The target is Immunity protein 63 domain-containing protein, from an unclassified Pseudodesulfovibrio.

Target sequence: MKTIKELQNELLRIGQIINANEDYLRIGEGVDVIIDVKIHGDEYHYIVIERGNEQKRIITNSSFELMFLFISSAAFSLSSRYAANNKIPGQDFRRLMFQHYLELLRRIGPRWEKRGQQKIDEILKKYPYEDE

Starting binder: MLEEKVEIAIKVLDLYSKEGEYKIATSAIRSFIEFSDFFAAENVKKELKEKIEERIKETKDEEYKKALEKILKAID

Here is the predicted structure of the unmutated complex.
């Protein structure tokens, strides 16, 4: 188990590797939406809070999975902006976005890229590419 | 940060809608909702809904309107 301080330090270190906006990586801090982390026994609780109201809670005993929730959000922000600025007519927007998202995660390490691919696979199972 | 996510989602919606690529536009928005936990926040969802509703009111394209209504149902 990592402490909240150790998690925060590691998130910021990893964020620098991909030049992430650190606002996505702050635990318990934010303007409109706050992502907080609580430790209950062997579990991390990742909590989405808006103006004091809990909107979502994800529970895991894995510090890697917990950090992935933060890093994935930061990488998504970067990759969605990249794809929007480099739009390819007729191609599903998400092809370029997912390619860049995986590239960012690979800079951190192959375990991160593999986990990111799993998230993409889950989404594509629900919403296959729509290249007309 | 929250404005950024809604702004990017709407930018993508509009860019592809101009070209009649409604399926690409709407699938991107649905994926954004699944991809980011920030879309669990009520104000983020409300802002996205309002912008989609504006487009439903403005468009004369029934195919686009139908696609946008599907997105509204998927939010929540």
């Amino acid at each position: 188990m990592k402490t909240i301080k150790e998690l925060q330090n590691e998130l910021l270190r990893i964020g620098q590797i991909i030049n992430a906006n650190e606002d996505y990586l702050r635990i318990g801090e934010g303007v409109d939406v706050i992502i907080d982390v609580k430790i209950h026994g062997d579990e991390y609780h990742y909590i989405v809070i808006e103006r004091g109201n809990e909107q979502k809670r994800i529970i895991t005993n894995s510090s890697f999975e917990l950090m992935f929730l933060f890093i994935s959000s930061a990488a998504f922000s970067l990759s969605s902006r990249y794809a929007a600025n480099n739009k390819i007519p007729g191609q599903d927007f998400r092809r370029l976005m997912f390619q860049h998202y995986l590239e960012l995660l690979r800079r951190i390490g192959p375990r991160w890229e593999k986990r990111g691919q799993q998230k993409i696979d889950e989404i594509l199972k629900k919403y296959p590419y729509e290249d007309e | 940060m929250l404005e950024e996510k809604v702004e990017i989602a709407i930018k993508v919606l509009d860019l592809y809608s101009k070209e009649g690529e409604y399926k690409i536009a709407t699938s991107a928005i649905r994926s954004f909702i699944e991809f980011s936990d920030f879309f669990a926040a009520e104000n983020v969802k409300k802002e996205l809904k309002e912008k989609i509703e504006e487009r439903i009111k403005e468009t004369k394209d029934e195919e686009y309107k139908k696609a946008l209504e599907k997105i509204l149902k998927a939010i929540d």

Every structure and every outcome here is a model's prediction, and none has been tested at the bench.

Trial 1. Carrying Y16F + Y22L + S27E, the binder was predicted to be far weaker than the incumbent, here the starting design. Y16, on the first helix, had packed on the target's K87 and F93, and its side chain had hydrogen-bonded to the backbone of Q91. On the second helix, Y22 had no steady contact and S27 sat at the edge of D92, R94 and E130. The model could not settle the mutant in place. F16 has no hydroxyl to bond with, and E27 brought negative charge near two target acids, which may have hurt. The incumbent stayed.

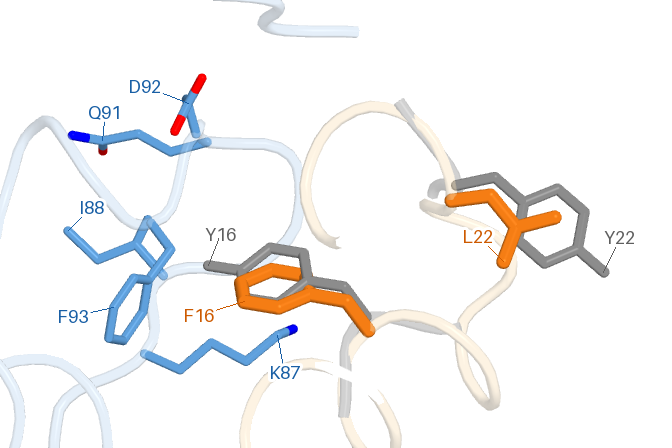
Binder mutations Y16F and Y22L near the target's K87, Q91, D92 and F93, with the old side chains gray, the new ones orange and the target's residues blue. Each close-up shows one of several predicted models, with close polar atoms joined by dashes; the description keeps to bonds found in a majority of the models.

Trial 2. I'd call S27H + R30Y + A41H a predicted loser for binding the target. H27 did gain contacts, packing on the target's Y127 and E130 and hydrogen-bonding to E130 and to the backbone of P128. Y30, also on the second helix, kept the packing on Y127 that R30 had made. In the loop after that helix, residue 41 moved from E50 to V33 and V48, and a polar histidine is arguably a poor partner for two valines. The incumbent stayed, with no single mutation shown to be at fault.

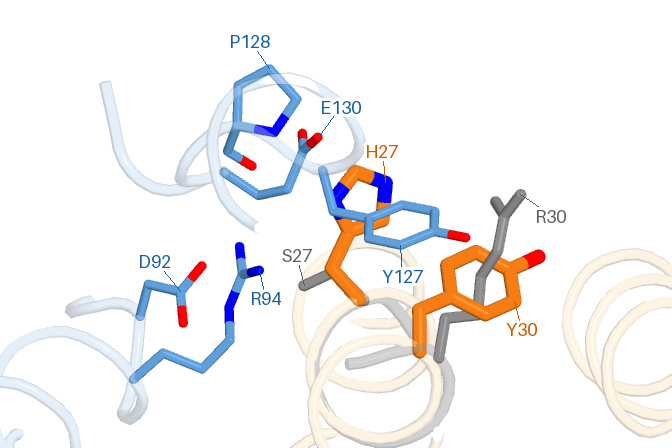
Binder mutations S27H and R30Y beside the target's D92, R94, Y127, P128 and E130.

Trial 3. Bottom line on I8V + E34R + S36R: far poorer predicted binding. I8, on the first helix, had packed on the target's S80 and R81. E34, on the second, had packed on K126 and Y127 and paired its negative charge with K126, while S36 only grazed S73 and F76. None of the three replacements could be placed with confidence. R34 would set positive charge against K126 where there had been attraction, a likely contributor. The incumbent stayed.

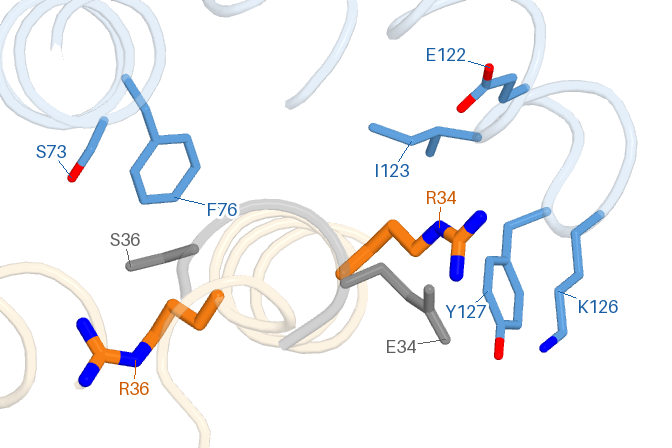
Binder mutations E34R and S36R near the target's S73, F76, I123, K126 and Y127.

Trial 4. Carrying A40G, the binder was predicted to bind better than the incumbent. This loop residue follows the second helix, where A40 had packed on the target's K56; G40 only skimmed V48 and K56. Elsewhere, the binder's K5 gained hydrogen bonds to S73 and S77 and packing on F76, while M1 let go of D23 and L2 of D32 and V33. The local contacts don't explain the gain, though a smaller residue may have let the loop resettle. A40G was carried forward.

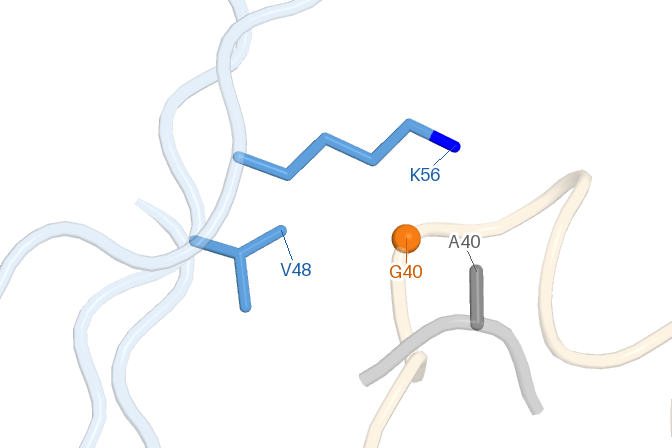
Binder mutation A40G beside the target's V48 and K56, with the old binder laid onto the new pose.

Trial 5. I'd call L2Y + R30Y a predicted winner for binding the target. L2, at the start of the first helix, had only brushed the target's E50. Y2 packed on V33 and V48, and its backbone hydrogen-bonded to D32, as did the backbones of M1 and E3. Y30 again packed on Y127, as R30 had. The broad, largely nonpolar ring of Y2 probably suited the valines, but the two mutations were not separated. Both were carried forward.

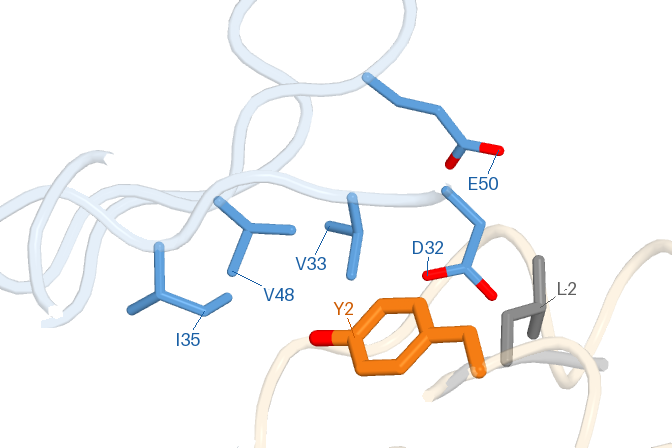
Binder mutation L2Y beside the target's D32, V33, I35, V48 and E50.

Trial 6. Bottom line on I8L + L15I: poorer predicted binding. Both residues lie on the first helix and both kept their partners, residue 8 on the target's S80 and R81, residue 15 on K87. The visible losses were elsewhere: the backbone hydrogen bonds from Y2 and E3 to D32, and the one from the K5 side chain to S77. Nothing at the two mutated sites accounts for the drop. The incumbent stayed.

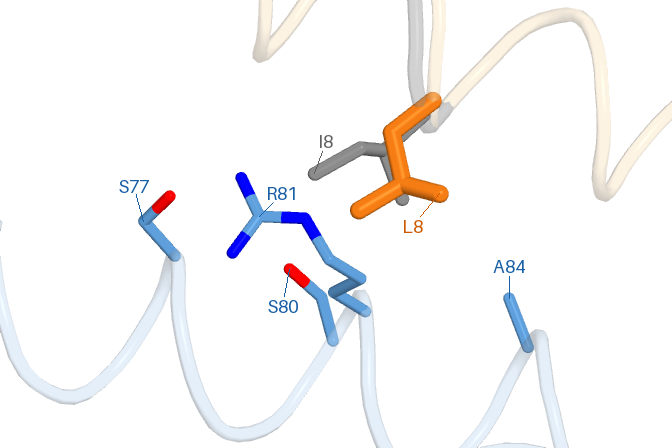
Binder mutation I8L beside the target's S77, S80, R81 and A84.

Trial 7. Carrying L15F, the binder was predicted to be about level with the incumbent. F15 kept the packing on the target's K87 and added P89. The side chain of Y16 gained a hydrogen bond to the backbone of I88, but the backbones of M1 and Y2 lost theirs to D32. The larger ring reached further, and the losses at the other end may have offset that. L15 was retained.

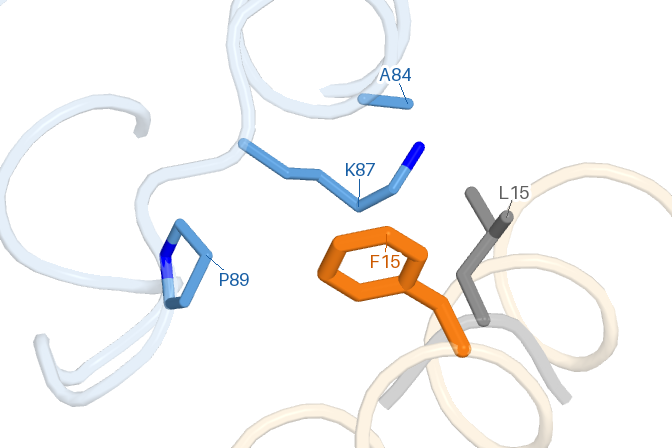
Binder mutation L15F beside the target's A84, K87 and P89.

Trial 8. I'd call E4V + F38W a strong predicted loser for binding the target. E4, on the first helix, had hydrogen-bonded to the target's Y24 and formed a salt bridge with R81. F38, near the end of the second helix, had packed on F68, L69 and K119. With both changed, the model found no dependable placement. Valine carries no charge to offer R81, which probably mattered, though the bulkier W38 may share the blame. The incumbent stayed.

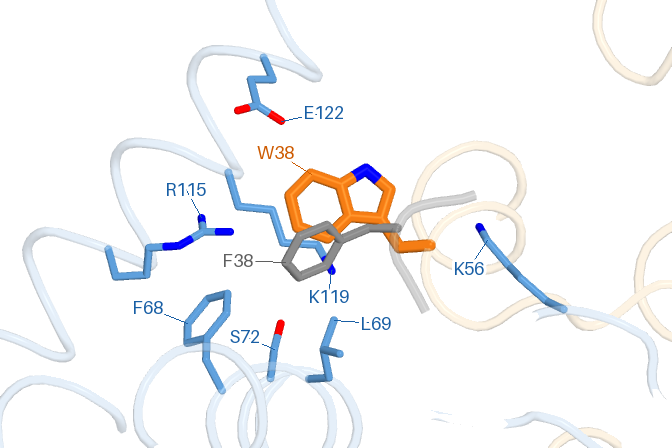
Binder mutation F38W near the target's F68, L69, S72, R115 and K119.

Trial 9. Bottom line on Y22Q: far poorer predicted binding, from this one mutation alone. Residue 22, at the start of the second helix, had no steady contact with the target before or after. M1 and Y2 lost their backbone hydrogen bonds to D32, while M1 gained packing on D23, K5 on Y24, and the Y16 side chain a bond to the backbone of Q91. Those shifts don't explain so large a drop; the tyrosine may matter within the binder itself. Y22 was retained.

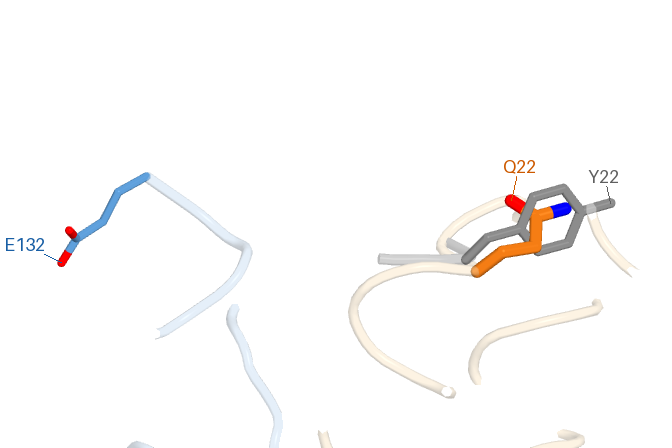
Binder mutation Y22Q near the target's E132.

Trial 10. Carrying Y30W + A74E, the binder was predicted to be far weaker than the incumbent. W30 still packed on the target's Y127, and residue 74, on the last helix, stayed at the margin of the same tyrosine. What disappeared was at the other end, where the backbones of M1, Y2 and E3 all lost their hydrogen bonds to D32. The contacts at the mutated sites give no reason for the result. The incumbent stayed.

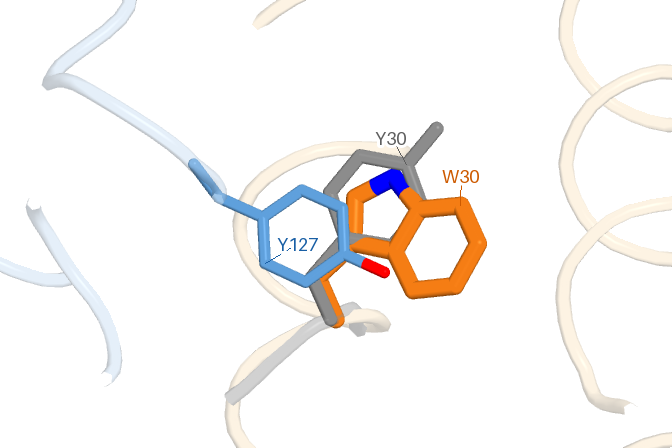
Binder mutation Y30W beside the target's Y127.

Trial 11. I'd call K11P + G20Y a predicted loser for binding the target. K11, on the first helix, had hydrogen-bonded to the target's N85, and P11 touched nothing steadily. G20, in the loop between the first two helices, had no steady contact, and neither did Y20. Proline fits poorly inside a helix, which could be part of the cost. The incumbent stayed.

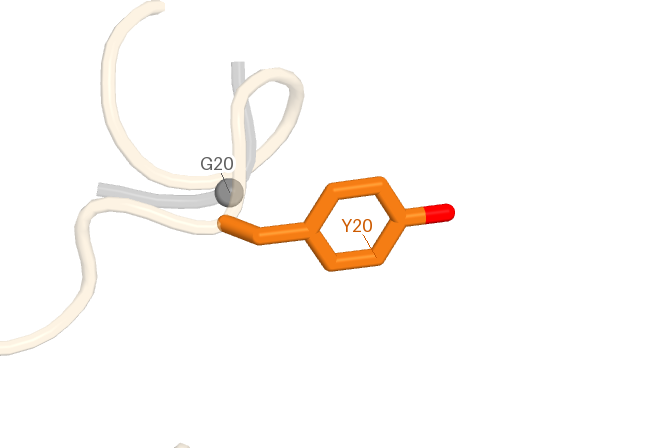
Binder mutation G20Y, with no target residue close enough to be drawn.

Trial 12. Bottom line on E21Q: predicted binding essentially unaffected. E21, in the same loop, had hydrogen-bonded through its side chain to the backbone of the target's G90, with the like charge of E132 nearby. Q21 removed that repulsion but only skimmed P89 and G90. Losing a bond and a repulsion together may have cancelled out. E21 was retained.

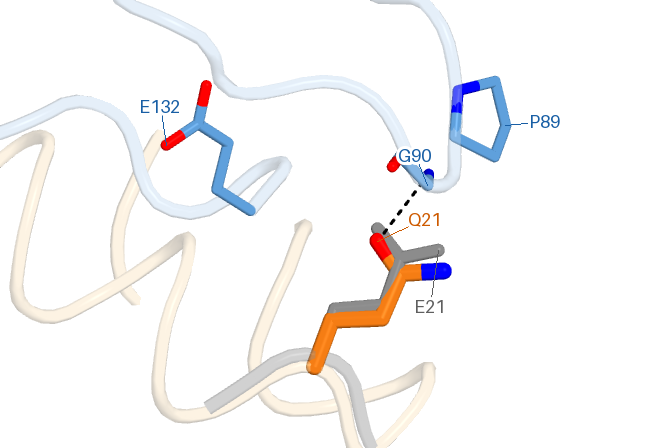
Binder mutation E21Q beside the target's P89, G90 and E132.

Trial 13. Carrying K5L + L15M + E21Y, the binder was predicted to bind better than the incumbent. On the first helix, L5 gave up K5's hydrogen bonds to the target's S73 and S77 and packed on Y24, F76 and S77 instead. M15 kept K87 and added A84, and Y21 packed on P89, G90 and E132. E19 also gained a salt bridge with K87, though M1 and Y2 lost their backbone bonds to D32. A greasy side chain likely suits Y24 and F76 better than a lysine does, but the three mutations were never tried apart. All three were carried forward.

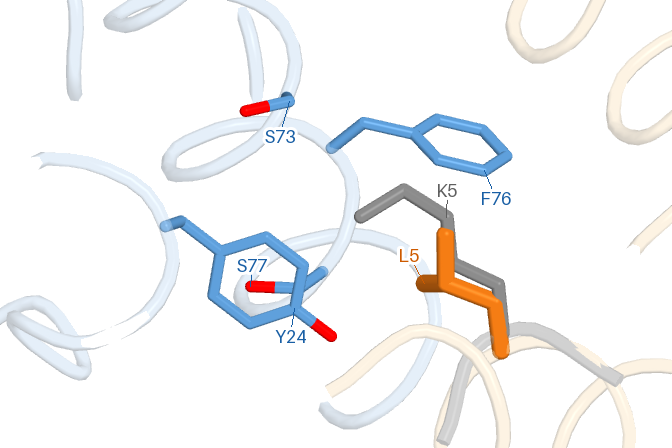
Binder mutation K5L beside the target's Y24, S73, F76 and S77.

Trial 14. I'd call Y21H neutral, by prediction, for binding the target. H21 still packed on the target's E132 but left P89 and G90. Next door, K23 lost its packing on E132 and its backbone hydrogen bond there, while the backbone of S27 gained one to R94. The smaller ring covered less, yet the predicted cost was nil. Y21 was retained.

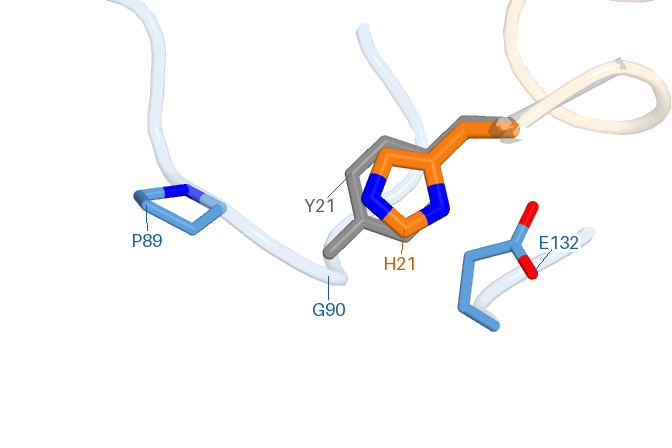
Binder mutation Y21H beside the target's P89, G90 and E132.

Trial 15. Bottom line on Y16M + A28P: far poorer predicted binding. Y16 had packed on the target's K87 and F93, and M16 only grazed them and Q91. P28, on the second helix, still packed on F93 as A28 had. The backbone of K23 lost its hydrogen bond to E132. Methionine lacks the aromatic ring, and proline is a poor fit within a helix; either could have contributed. The incumbent stayed.

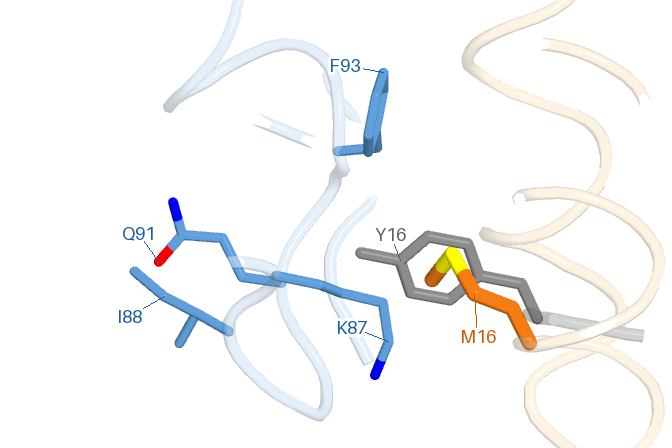
Binder mutation Y16M beside the target's K87, I88, Q91 and F93.

Trial 16. Carrying Y2L + L5I + K23F, the binder was predicted to be far weaker than the incumbent. L2 still packed on the target's V33, and F23 kept both the packing on E132 and the backbone hydrogen bond to it. I5 was the visible change, slipping to the fringe of Y24 and F76 and losing S77. M1 also lost D23 and I35, and S27 its hydrogen bond to D92. Isoleucine's different shape may have filled the spot less well. The incumbent stayed.

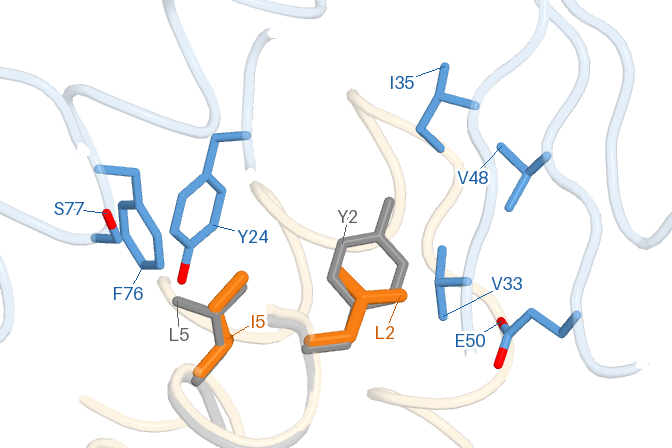
Binder mutations Y2L and L5I near the target's Y24, V33, F76 and S77.

Trial 17. I'd call Y21N + Y30L + A74F a predicted loser for binding the target. N21 lost all steady contact with the target's P89, G90 and E132. L30 still packed on Y127, and F74 stayed at its margin. K23 let go of E132 and V12 of A84, although the Y16 side chain gained hydrogen bonds to the backbones of Q91 and F93. Small, polar N21 may have left the loop uncovered, but H21 had also lost ground there without a penalty, so the cause stays open. The incumbent stayed.

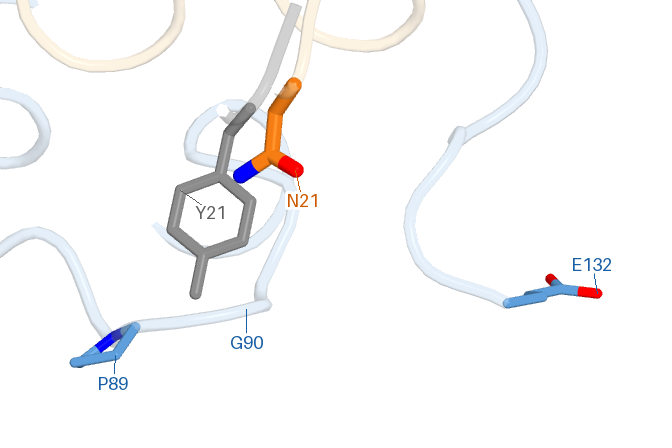
Binder mutation Y21N near the target's P89, G90 and E132.

Trial 18. Bottom line on K11R + N43W: predicted binding about the same. R11 hydrogen-bonded to the target's N85, with the like charge of R81 close by. W43, on the third helix, kept both the packing on E50 and the backbone hydrogen bond to it. Both replacements held the existing contacts, which fits the flat result. K11 and N43 were retained.

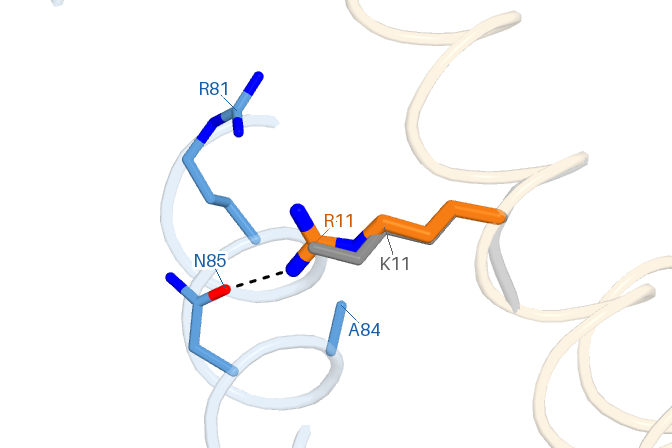
Binder mutation K11R beside the target's R81, A84 and N85.

Trial 19. Carrying F38Y, the binder was predicted to be about level with the incumbent. Y38 kept F38's packing on the target's F68, L69, S72 and K119 and added a hydrogen bond to R115. The new bond may only have repaid the cost of placing a polar hydroxyl among greasy neighbors. F38 was retained.

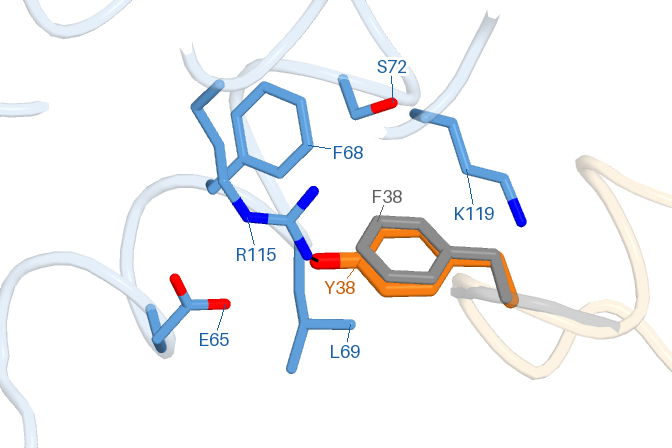
Binder mutation F38Y beside the target's F68, L69, S72, R115 and K119.

The best design overall was therefore the one set in trial 13, carrying L2Y + K5L + L15M + E21Y + R30Y + A40G. It was predicted to bind far better than the starting design.

Best binder: MYEELVEIAIKVLDMYSKEGYYKIATSAIYSFIEFSDFFGAENVKKELKEKIEERIKETKDEEYKKALEKILKAID

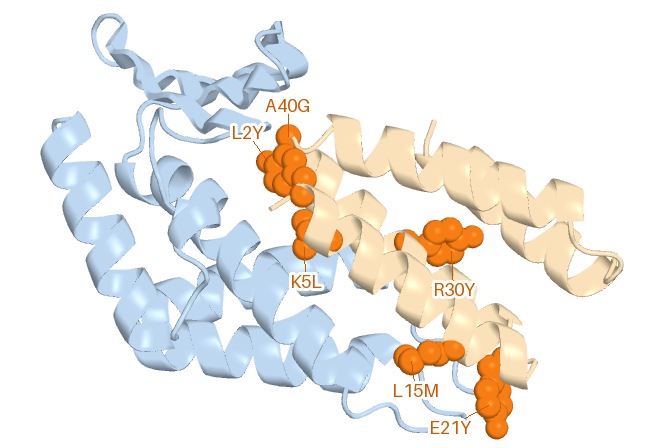
The whole final complex, with the target pale blue, the binder pale orange and the side chains that differ from the start as orange spheres.

The predictions favor a binder that lays its first two helices on this target and keeps greasy side chains at the center. Leucine at 5 faces Y24 and F76, and phenylalanine at 35 and 38 covers F76, F98, F68 and L69. Position 38 tolerated tyrosine, while tryptophan appeared only in a failed pair. At 8, isoleucine is the safe choice, since valine and leucine each came with a loss, though never alone.

Around that center, charge should be matched. E4 facing R81 and E34 facing K126 are worth keeping, as both trials that removed one of them collapsed, if always with other mutations present. Extra acid near D92 and E130 looks unwise.

Aromatic residues suit the edges: tyrosine at 2 by V33, at 16 by K87 and F93, at 21 by P89 and G90, and at 30 by Y127. The evidence is uneven. Position 21 accepted histidine, and tyrosine at 30 appeared in both a losing and a winning set. Position 15 is forgiving, with leucine and phenylalanine level and methionine part of a winning set.

Two lessons rest on single mutations. Glycine at 40 helped, and Y22 should be left alone even though its side chain does little at the interface. Proline within the helices is best avoided, as both sets that included it lost. Finally, new contacts alone are a weak guide: several mutations added them, or kept the old ones, with no predicted gain.